The target is dihydroneopterin aldolase.

Target sequence: MKPFDEPFAAIDGPRLRGRGWSVFVDELKVPARVGIHAHEHEAPQPIVIDARLEYRCEPSEQGEWIDYDGYCARIASYLAHKPHTRLLETLVADIAALSFREWPALESLTLSVHKPKIRPGTKRVGVSLDWTRGDYLRWTGAAGQI

Starting minibinder: GKVEMVDVFERKGKYYIMIWYEDPNDPDFLLELQFEISKADYEILKKKRQEGDEEYLKKFARKVLANQ

Backbone model:
Amino acid sequence: MKPFDEPFAAIDGPRLRGRGWSVFVDELKVPARVGIHAHEHEAPQPIVIDARLEYRCEPSEQGEWIDYDGYCARIASYLAHKPHTRLLETLVADIAALSFREWPALESLTLSVHKPKIRPGTKRVGVSLDWTRGDYLRWTGAAGQI
Amino acid sequence: GKVEMVDVFERKGKYYIMIWYEDPNDPDFLLELQFEISKADYEILKKKRQEGDEEYLKKFARKVLANQ
Repeated sequence: MKPFDEPFAAIDGPRLRGRGWSVFVDELKVPARVGIHAHEHEAPQPIVIDARLEYRCEPSEQGEWIDYDGYCARIASYLAHKPHTRLLETLVADIAALSFREWPALESLTLSVHKPKIRPGTKRVGVSLDWTRGDYLRWTGAAGQI
Repeated sequence: GKVEMVDVFERKGKYYIMIWYEDPNDPDFLLELQFEISKADYEILKKKRQEGDEEYLKKFARKVLANQ
């Protein structure tokens, strides 16, 4: 018998994994070097990050849970070192990959990034990504094809 | 007001601080302000940003705004 088999999502509603933990980050505000337009290459711009991290913490590994302050700090530091990224979709994928690479307990990630409104009247626009660890692994396999 | 984010950058041999500030009349919007700074200040602030010392940058930004 498989003690970890999941029920069908349609029958039992949202995904149910039991014994799992979820961490969320709302409105992480950080500057980033991002965008395709010429003026965007000249200076950093603000972005706002929302993240929901689902992970499993075994009893013997309780000290290895995902520290949300550490996660926020790592993302901010990553973006401070990152060269200019043209597409917001690429930036989001890069942050997602960093997340799965550096936190092995991470099983699923919902990640949204948007450009906030700036006077006199820029629009709020953004990208959202929802990966499981399996999605991340498939993505790295495709990116590593040479 | 409230300084939300700060960064520094170089463009064409000059150095700048960028300050994003909550619009006191509409919190849905940020105001974007840019000031030229010395190379010495840029080097310090860039290092602090890379170290994640956000409050250091915000303190500097508040001083810049106060001197306007």

Every structure here is a computer prediction, and every effect on binding is a judgment of the modelled interface, not a measurement.

What happens with D7A, which trims a first-strand aspartate of the binder that rests against the target's Pro31 and Pro44? Predicted binding is far weaker, and the starting design remains the current lead. The mutant cannot be placed reliably on the target, so there are no new contacts to read. In this sequence the aspartate may help seat the strand over the two prolines.

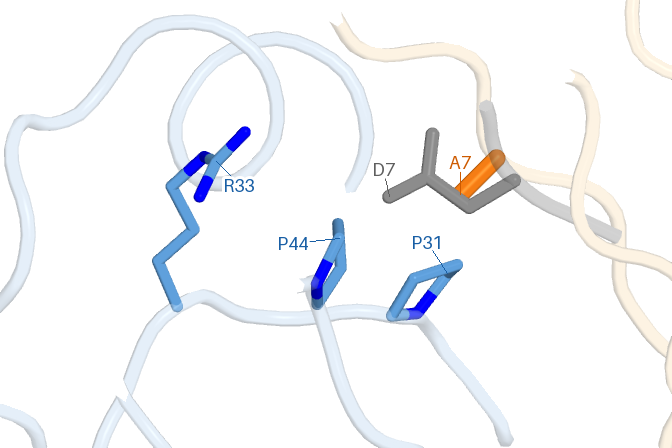
D7A beside target Pro31, Arg33 and Pro44, with the old side chain in gray, the new one in orange and target residues in blue. Here and below, any dashes link polar atoms that lie close in one sampled model; the text counts only contacts that most of the models share.

How does D26Y fare, putting an aromatic ring in place of a binder loop aspartate that forms a salt bridge with target Arg119? The change is expected to hurt. The tyrosine finds no lasting partner, and the binder also loses the links from its Asp23, Phe29 and Leu30 to target Arg119, Lys117 and Pro46, respectively. An acid here probably helps hold the whole loop against a positively charged stretch of the target.

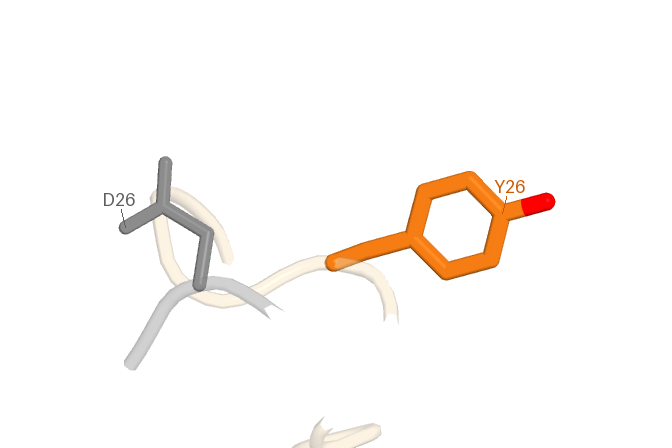
D26Y, with the old binder laid onto the new pose and no target residue near enough to draw.

What about Y56F, which removes a hydroxyl from a residue in the binder's second helix that has no regular contact with the target? Predicted binding is improved, and this mutant becomes the current lead. The phenylalanine does not engage the target either, and binder Asp28 loses its salt bridge to target Lys117. The contacts do not explain the gain, though an effect on the binder's own packing is possible.

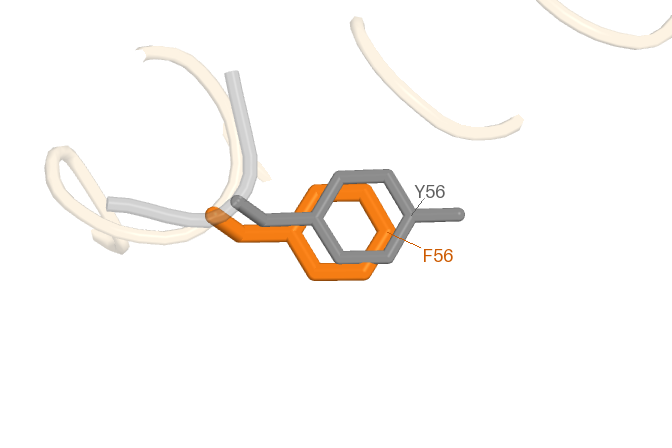
Y56F, with no target residue close enough to show.

Binder Met5 lies across target Lys29, Val30, Pro31 and Pro46, while binder Phe29 leans on target Lys117, Ile118 and Arg119. Where does M5A+F29D take us? It is superior by the score, and both changes are carried forward. In the new binder, Ala5 touches only target Pro31, and Asp29 only target Lys117.

The surrounding contacts shift too. Binder Asp26 switches its salt bridge from target Arg119 to Lys117, binder Asp28 meets target Lys123, and binder Glu4 settles against target Lys29. Gone are the bridge from binder Asp23 to target Arg119 and the backbone hydrogen bond from binder Leu30 to target Lys117. Another acid may suit this basic patch, or a smaller residue may let the strand sit better, but this mutant cannot separate the two.

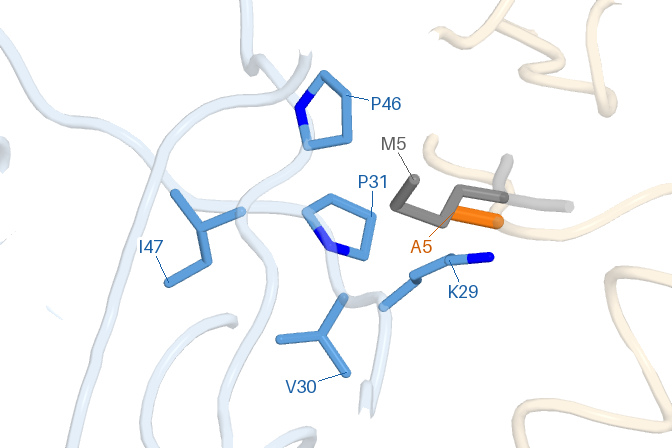
M5A among target Lys29, Val30, Pro31, Pro46 and Ile47.

What should we expect of L30I+R49S? Binder Leu30 sits against target Pro46 and Pro116, and binder Arg49 lies along target Pro31 and Ala80 while hydrogen bonding to the backbone of target Pro31 and Ala76. Predicted binding is greatly reduced, so the current lead stands. The isoleucine keeps only target Pro116, and the serine just grazes the target helix at Ala76, Ser77 and Ala80. Binder Ala5, Asp26 and Asp28 lose contacts, and binder Lys46 comes near the like charge of target Arg33. Isoleucine's different branching may fit the prolines poorly, or serine may be too short for its site.

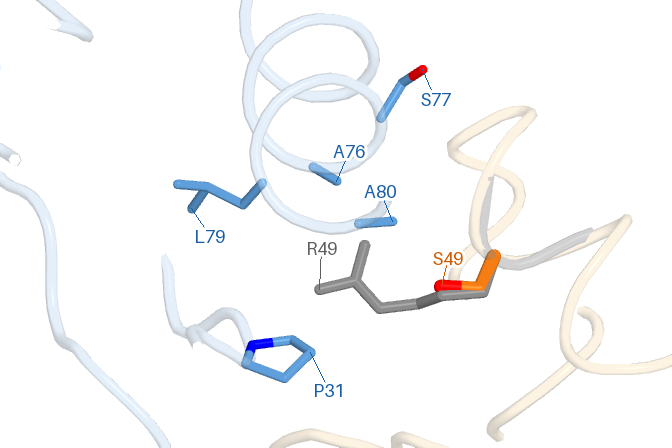
R49S facing target Pro31, Ala76, Ser77, Leu79 and Ala80.

How about D7A+F9W+R11K+R49Q? On the binder's first strand, Asp7 touches target Pro31 and Pro44, Phe9 covers target Ala43 and Pro44, and Arg11 only brushes target Glu42; binder Arg49 still has its hydrogen bonds to the target backbone. Predicted binding is stronger, and all four changes enter the current lead.

Binder Ala7 keeps both proline contacts, Trp9 spreads over target Glu42, Ala43 and Pro44, and binder Lys11 forms a salt bridge with that glutamate. Binder Met18 reaches target Pro44, while binder Ala5 eases off target Pro31 and the new glutamine hardly meets the target helix. The broader ring and the charge pair plausibly outweigh what the arginine at 49 supplied, though no change is isolated. Notice that D7A, so costly alone in the starting design, is tolerated here: the effect of a change depends on the sequence around it.

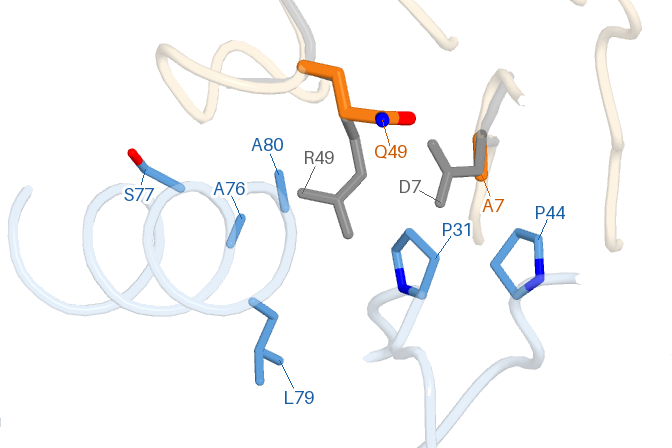
R49Q and D7A with target Pro31, Pro44, Ala76, Ser77, Leu79 and Ala80.

Binder Glu4 lies against target Lys29 and pairs with its charge. What does E4S do? It reduces predicted binding and is not kept. The serine still touches the lysine but cannot form a salt bridge. Binder Glu22 picks up a bridge to that lysine instead, and binder Asp28 leaves target Lys123. The replacement pairing apparently does not make up for an acid at position 4.

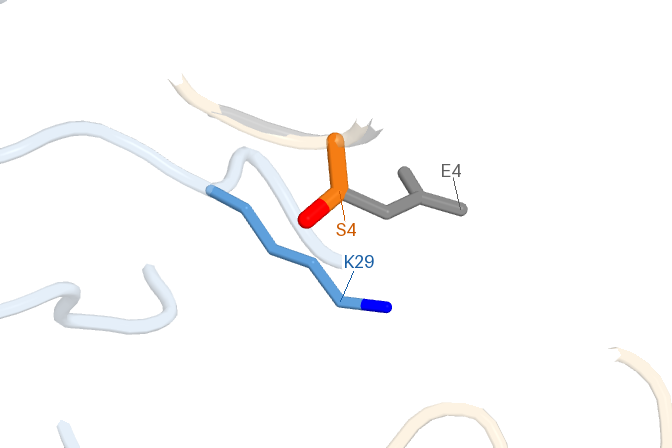
E4S next to target Lys29.

What follows from E4D+W20F+Q50V+G52N? Besides the acid paired with target Lys29, this alters binder Trp20, which spans target Pro31, Pro44, Gln45 and Pro46. It also alters binder Gln50, which touches target His81 and hydrogen bonds through its backbone to target Ser77, and binder Gly52, which skims the same helix. The mutant is far inferior by the score and has no dependable position on the target. Shrinking the ring that covers the prolines is a reasonable suspect, but so is putting valine in a helix or replacing a flexible loop glycine.

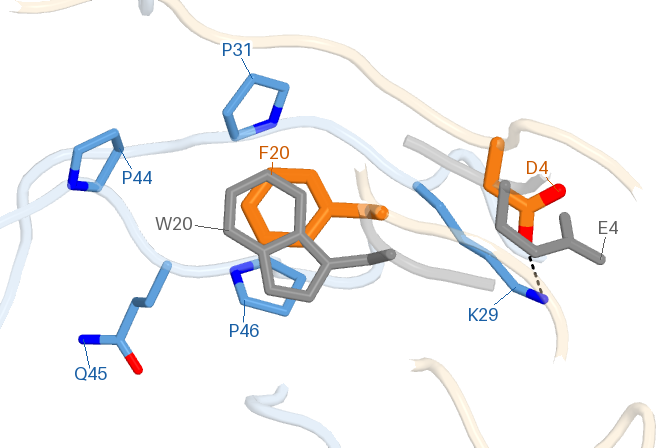
W20F and E4D with target Lys29, Pro31, Pro44, Gln45 and Pro46.

And A40E, which adds a charge in the binder's first helix where the alanine has no steady partner on the target? Predicted binding is essentially unchanged, and the current lead keeps its alanine. The glutamate finds no partner either, which is probably why it matters so little.

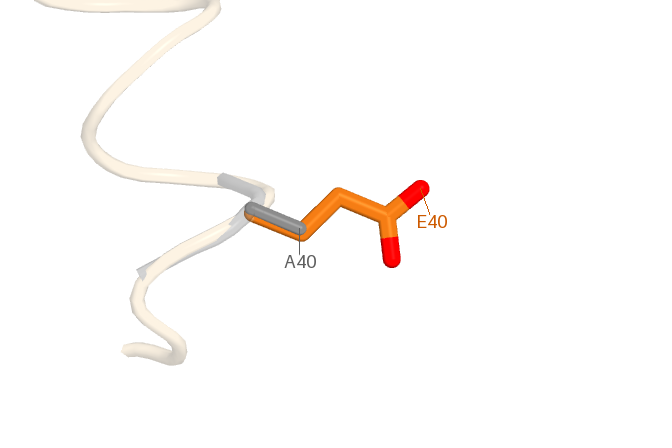
A40E, with no target residue within drawing distance.

Where does W20H+D29A+L30H+Q50H land? Binder Trp20 and Leu30 cover the target's proline-rich surface, binder Asp29 touches target Lys117, and binder Gln50 meets target Ser77 and His81. Predicted binding is much weaker, and no trustworthy arrangement of the complex emerges. Histidine is more polar than tryptophan or leucine and would likely cover proline rings less well, although the blame cannot be divided among four changes.

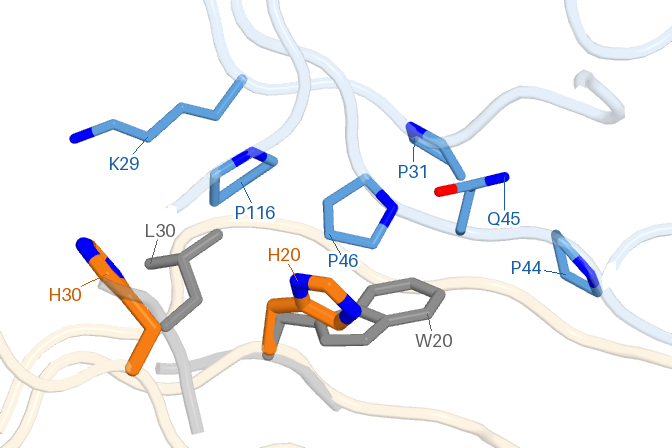
W20H and L30H, with the mutant laid onto the earlier design's pose, near target Lys29, Pro31, Pro44, Gln45, Pro46 and Pro116.

What if the binder glutamate paired with target Lys29 gives way to a long, uncharged side chain, as in E4M? This is expected to hurt, and the current lead stays. The methionine lies against the lysine, and binder Leu30 now touches it too, but the salt bridge is gone. Taken with the serine result, this suggests that contact alone is not enough at position 4 and that the negative charge counts.

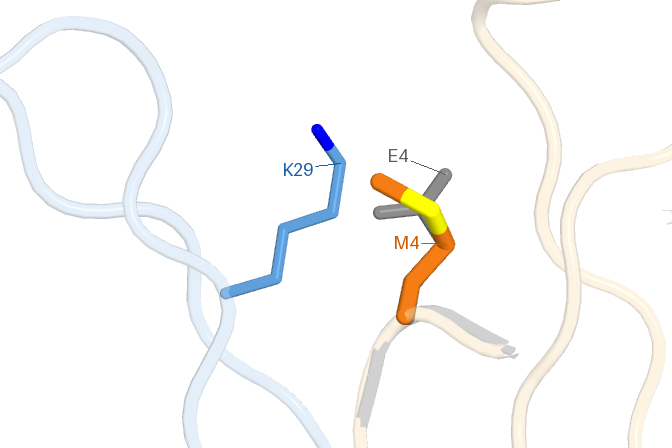
E4M alongside target Lys29.

How do two familiar changes behave together in E4S+A40E, one at the partner of target Lys29 and one away from the interface? The pair is inferior to the current lead by the score. The serine again touches the lysine, binder Glu22 again bridges to it, and binder Asp28 again loses target Lys123. The backbone of binder Pro27 adds a hydrogen bond to target Lys29, while binder Glu40 stays out of contact. The outcome resembles E4S alone, so a distant acid seems no substitute for a well-placed one.

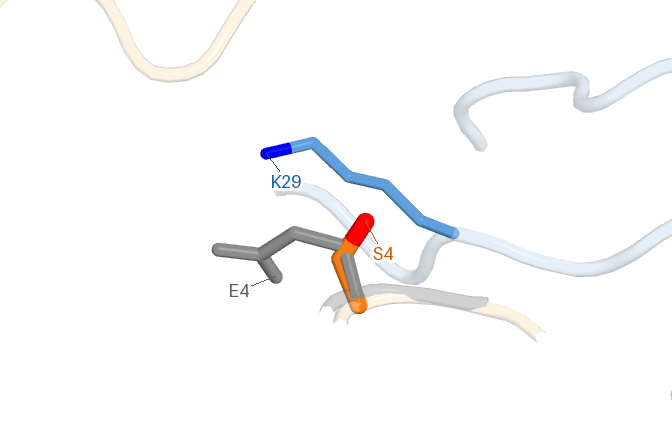
E4S from the double mutant, shown with target Lys29.

What, then, of E4D alone, which shortens the side chain bridging to target Lys29 by one carbon? Predicted binding is about the same, and the current lead retains glutamate. The aspartate preserves both the contact and the salt bridge. Lysine is long and flexible, so it can presumably meet either acid, making charge more important here than exact reach.

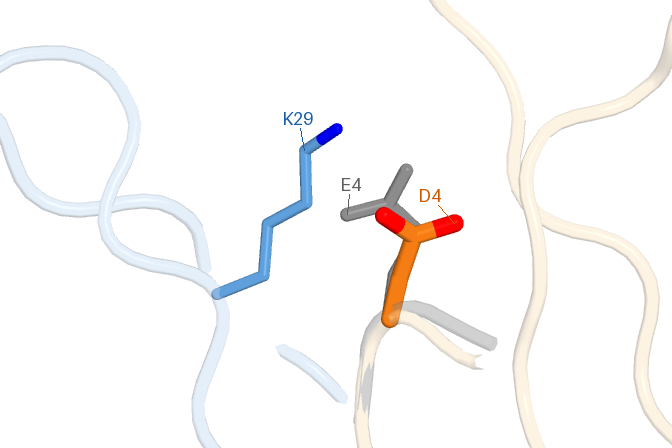
E4D and its target neighbour Lys29.

Binder Ala5 scarcely reaches target Lys29 and Pro31, and binder Trp9 covers target Glu42, Ala43 and Pro44. Which way does A5M+W9Y go? Predicted binding is sharply reduced. The methionine regains target Lys29, Val30, Pro31 and Pro46, while the tyrosine keeps target Ala43 and Pro44 but misses Glu42. Binder Lys11, Lys46 and Gln50 gain contacts, whereas binder Glu4, Met18 and Asp28 lose some. Bulk at position 5 may shift the strand, or the smaller ring may cover too little. Either way, one residue touching more of the target does not guarantee a better prediction.

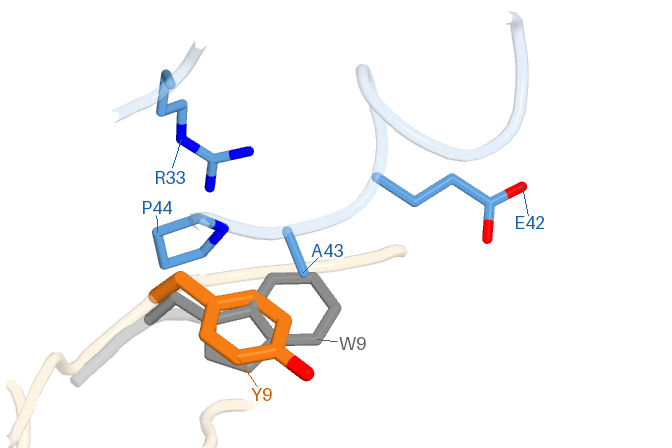
W9Y near target Arg33, Glu42, Ala43 and Pro44.

What comes of Q50E, which puts a charge on the binder residue that meets target Ser77 and His81? Predicted binding hardly moves, and the change is not adopted. The glutamate keeps the hydrogen bond to the serine and the contact with the histidine. That bond uses the binder's backbone, and the two side chains have nearly the same shape, which likely explains the tolerance.

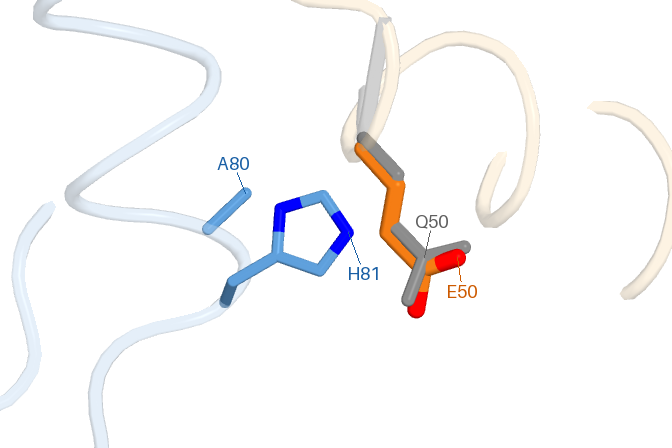
Q50E beside target Ala80 and His81.

Binder Glu54, in the second helix, rests on target Ala76. How does the hydrophobic swap E54I compare? The mutant is roughly level with the current lead by the score, so the glutamate stays. Isoleucine touches the same alanine, suggesting that this small contact does not depend on charge.

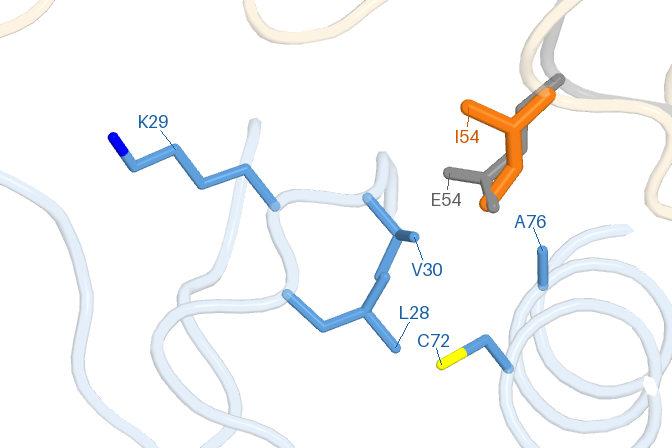
E54I with target Leu28, Lys29, Val30, Cys72 and Ala76.

What is the effect of E4Q+D26M+D29E+E54Y? The binder's Glu4 and Asp26 form salt bridges with target Lys29 and Lys117, and its Asp29 and Glu54 touch target Lys117 and Ala76, respectively. The combination is expected to hurt badly. The glutamine holds target Lys29 with a hydrogen bond in place of the bridge, the methionine has no stable contact, and the new glutamate only skims target Lys117. The tyrosine adds target Leu28, but binder Trp9, Met18 and Asp28 each give up a contact. Losing two salt bridges is the likeliest cause, since single changes that remove either acid also weaken predicted binding.

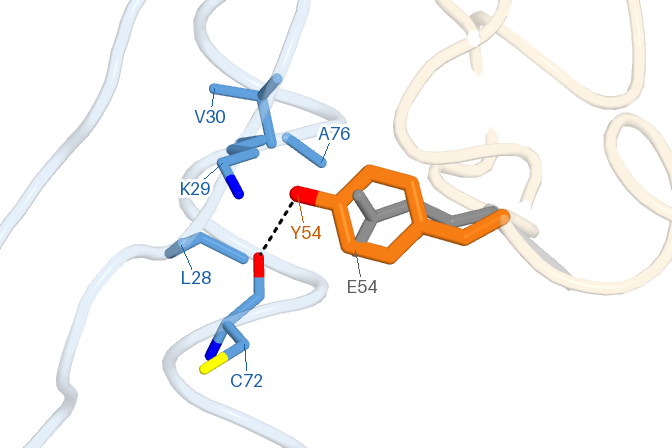
E54Y with target Leu28, Lys29, Val30, Cys72 and Ala76.

How should we call A5E+D28S+Q50R+E51L? Binder Asp28 lies against target Lys123 and pairs with target Arg124, and binder Gln50 meets target Ser77 and His81. Binder Ala5 and Glu51 have only glancing contacts, the former with target Lys29 and Pro31 and the latter with target Ser77. Predicted binding is far weaker, and the placement is too uncertain to yield contacts. Removing an acid from the loop that faces the target's basic residues may contribute, as may a larger, charged residue at position 5.

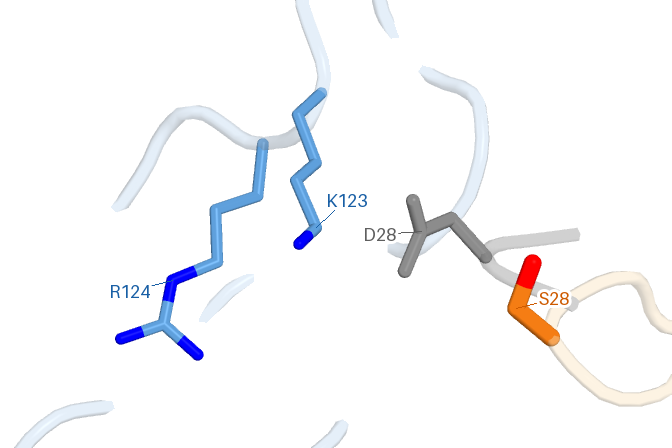
D28S near target Lys123 and Arg124.

What do we get from E4D+K11F+D26S+E54D? The binder's Glu4, Lys11 and Asp26 pair with target Lys29, Glu42 and Lys117, respectively, and its Glu54 touches target Ala76. This mutant is markedly inferior by the score, with no reliable docked arrangement. Because E4D alone makes little difference, suspicion falls on the charges removed at binder positions 11 and 26, although E54D is never tested separately.

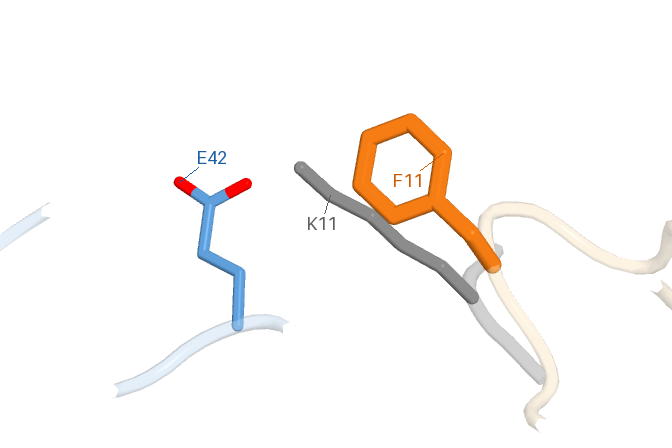
K11F by target Glu42, with the mutant laid onto the earlier design's pose.

The best design overall is therefore the current lead, carrying M5A+D7A+F9W+R11K+F29D+R49Q+Y56F. Its predicted binding is far stronger than that of the starting design, and its interface is modelled with confidence.

Final sequence: GKVEAVAVWEKKGKYYIMIWYEDPNDPDDLLELQFEISKADYEILKKKQQEGDEEFLKKFARKVLANQ

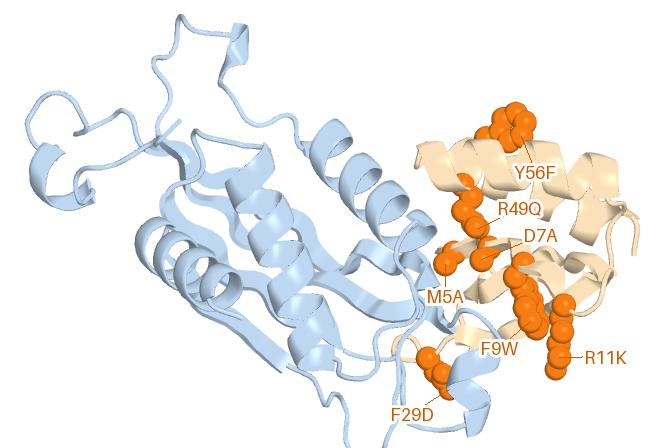
The whole final complex, with the target in pale blue, the binder in pale orange and the side chains that differ from the start as orange spheres.

So what does this target want from a binder? The predictions favor a broad nonpolar cover over its prolines. Binder Trp20 spans target Pro31 and Pro44 through Pro46, binder Leu30 meets target Pro46 and Pro116, and binder Trp9 and Met18 cover target Ala43 and Pro44, with small alanines at binder positions 5 and 7. The evidence for these choices comes from combined changes, so it supports the set more firmly than any one member.

Around that centre, the predictions favor matched charges. The clearest case is an acid at binder position 4, either glutamate or aspartate, for target Lys29. An acidic binder loop of Asp26, Asp28 and Asp29 faces target Lys117, Lys123 and Arg124, and binder Lys11 pairs with target Glu42. The contacts with the target helix appear more forgiving, accepting glutamine or glutamate at binder position 50 and glutamate or isoleucine at 54. Phenylalanine is favored over tyrosine at binder position 56, for reasons the interface does not reveal.

The predictions argue against neutralizing binder positions 4 and 26. They also disfavor combinations that shrink the rings at 9 or 20, replace the leucine at 30, or put bulk back at 5. Any change is best judged in the sequence that will carry it, since alanine at binder position 7 is heavily penalized in one setting and belongs to the best design in another.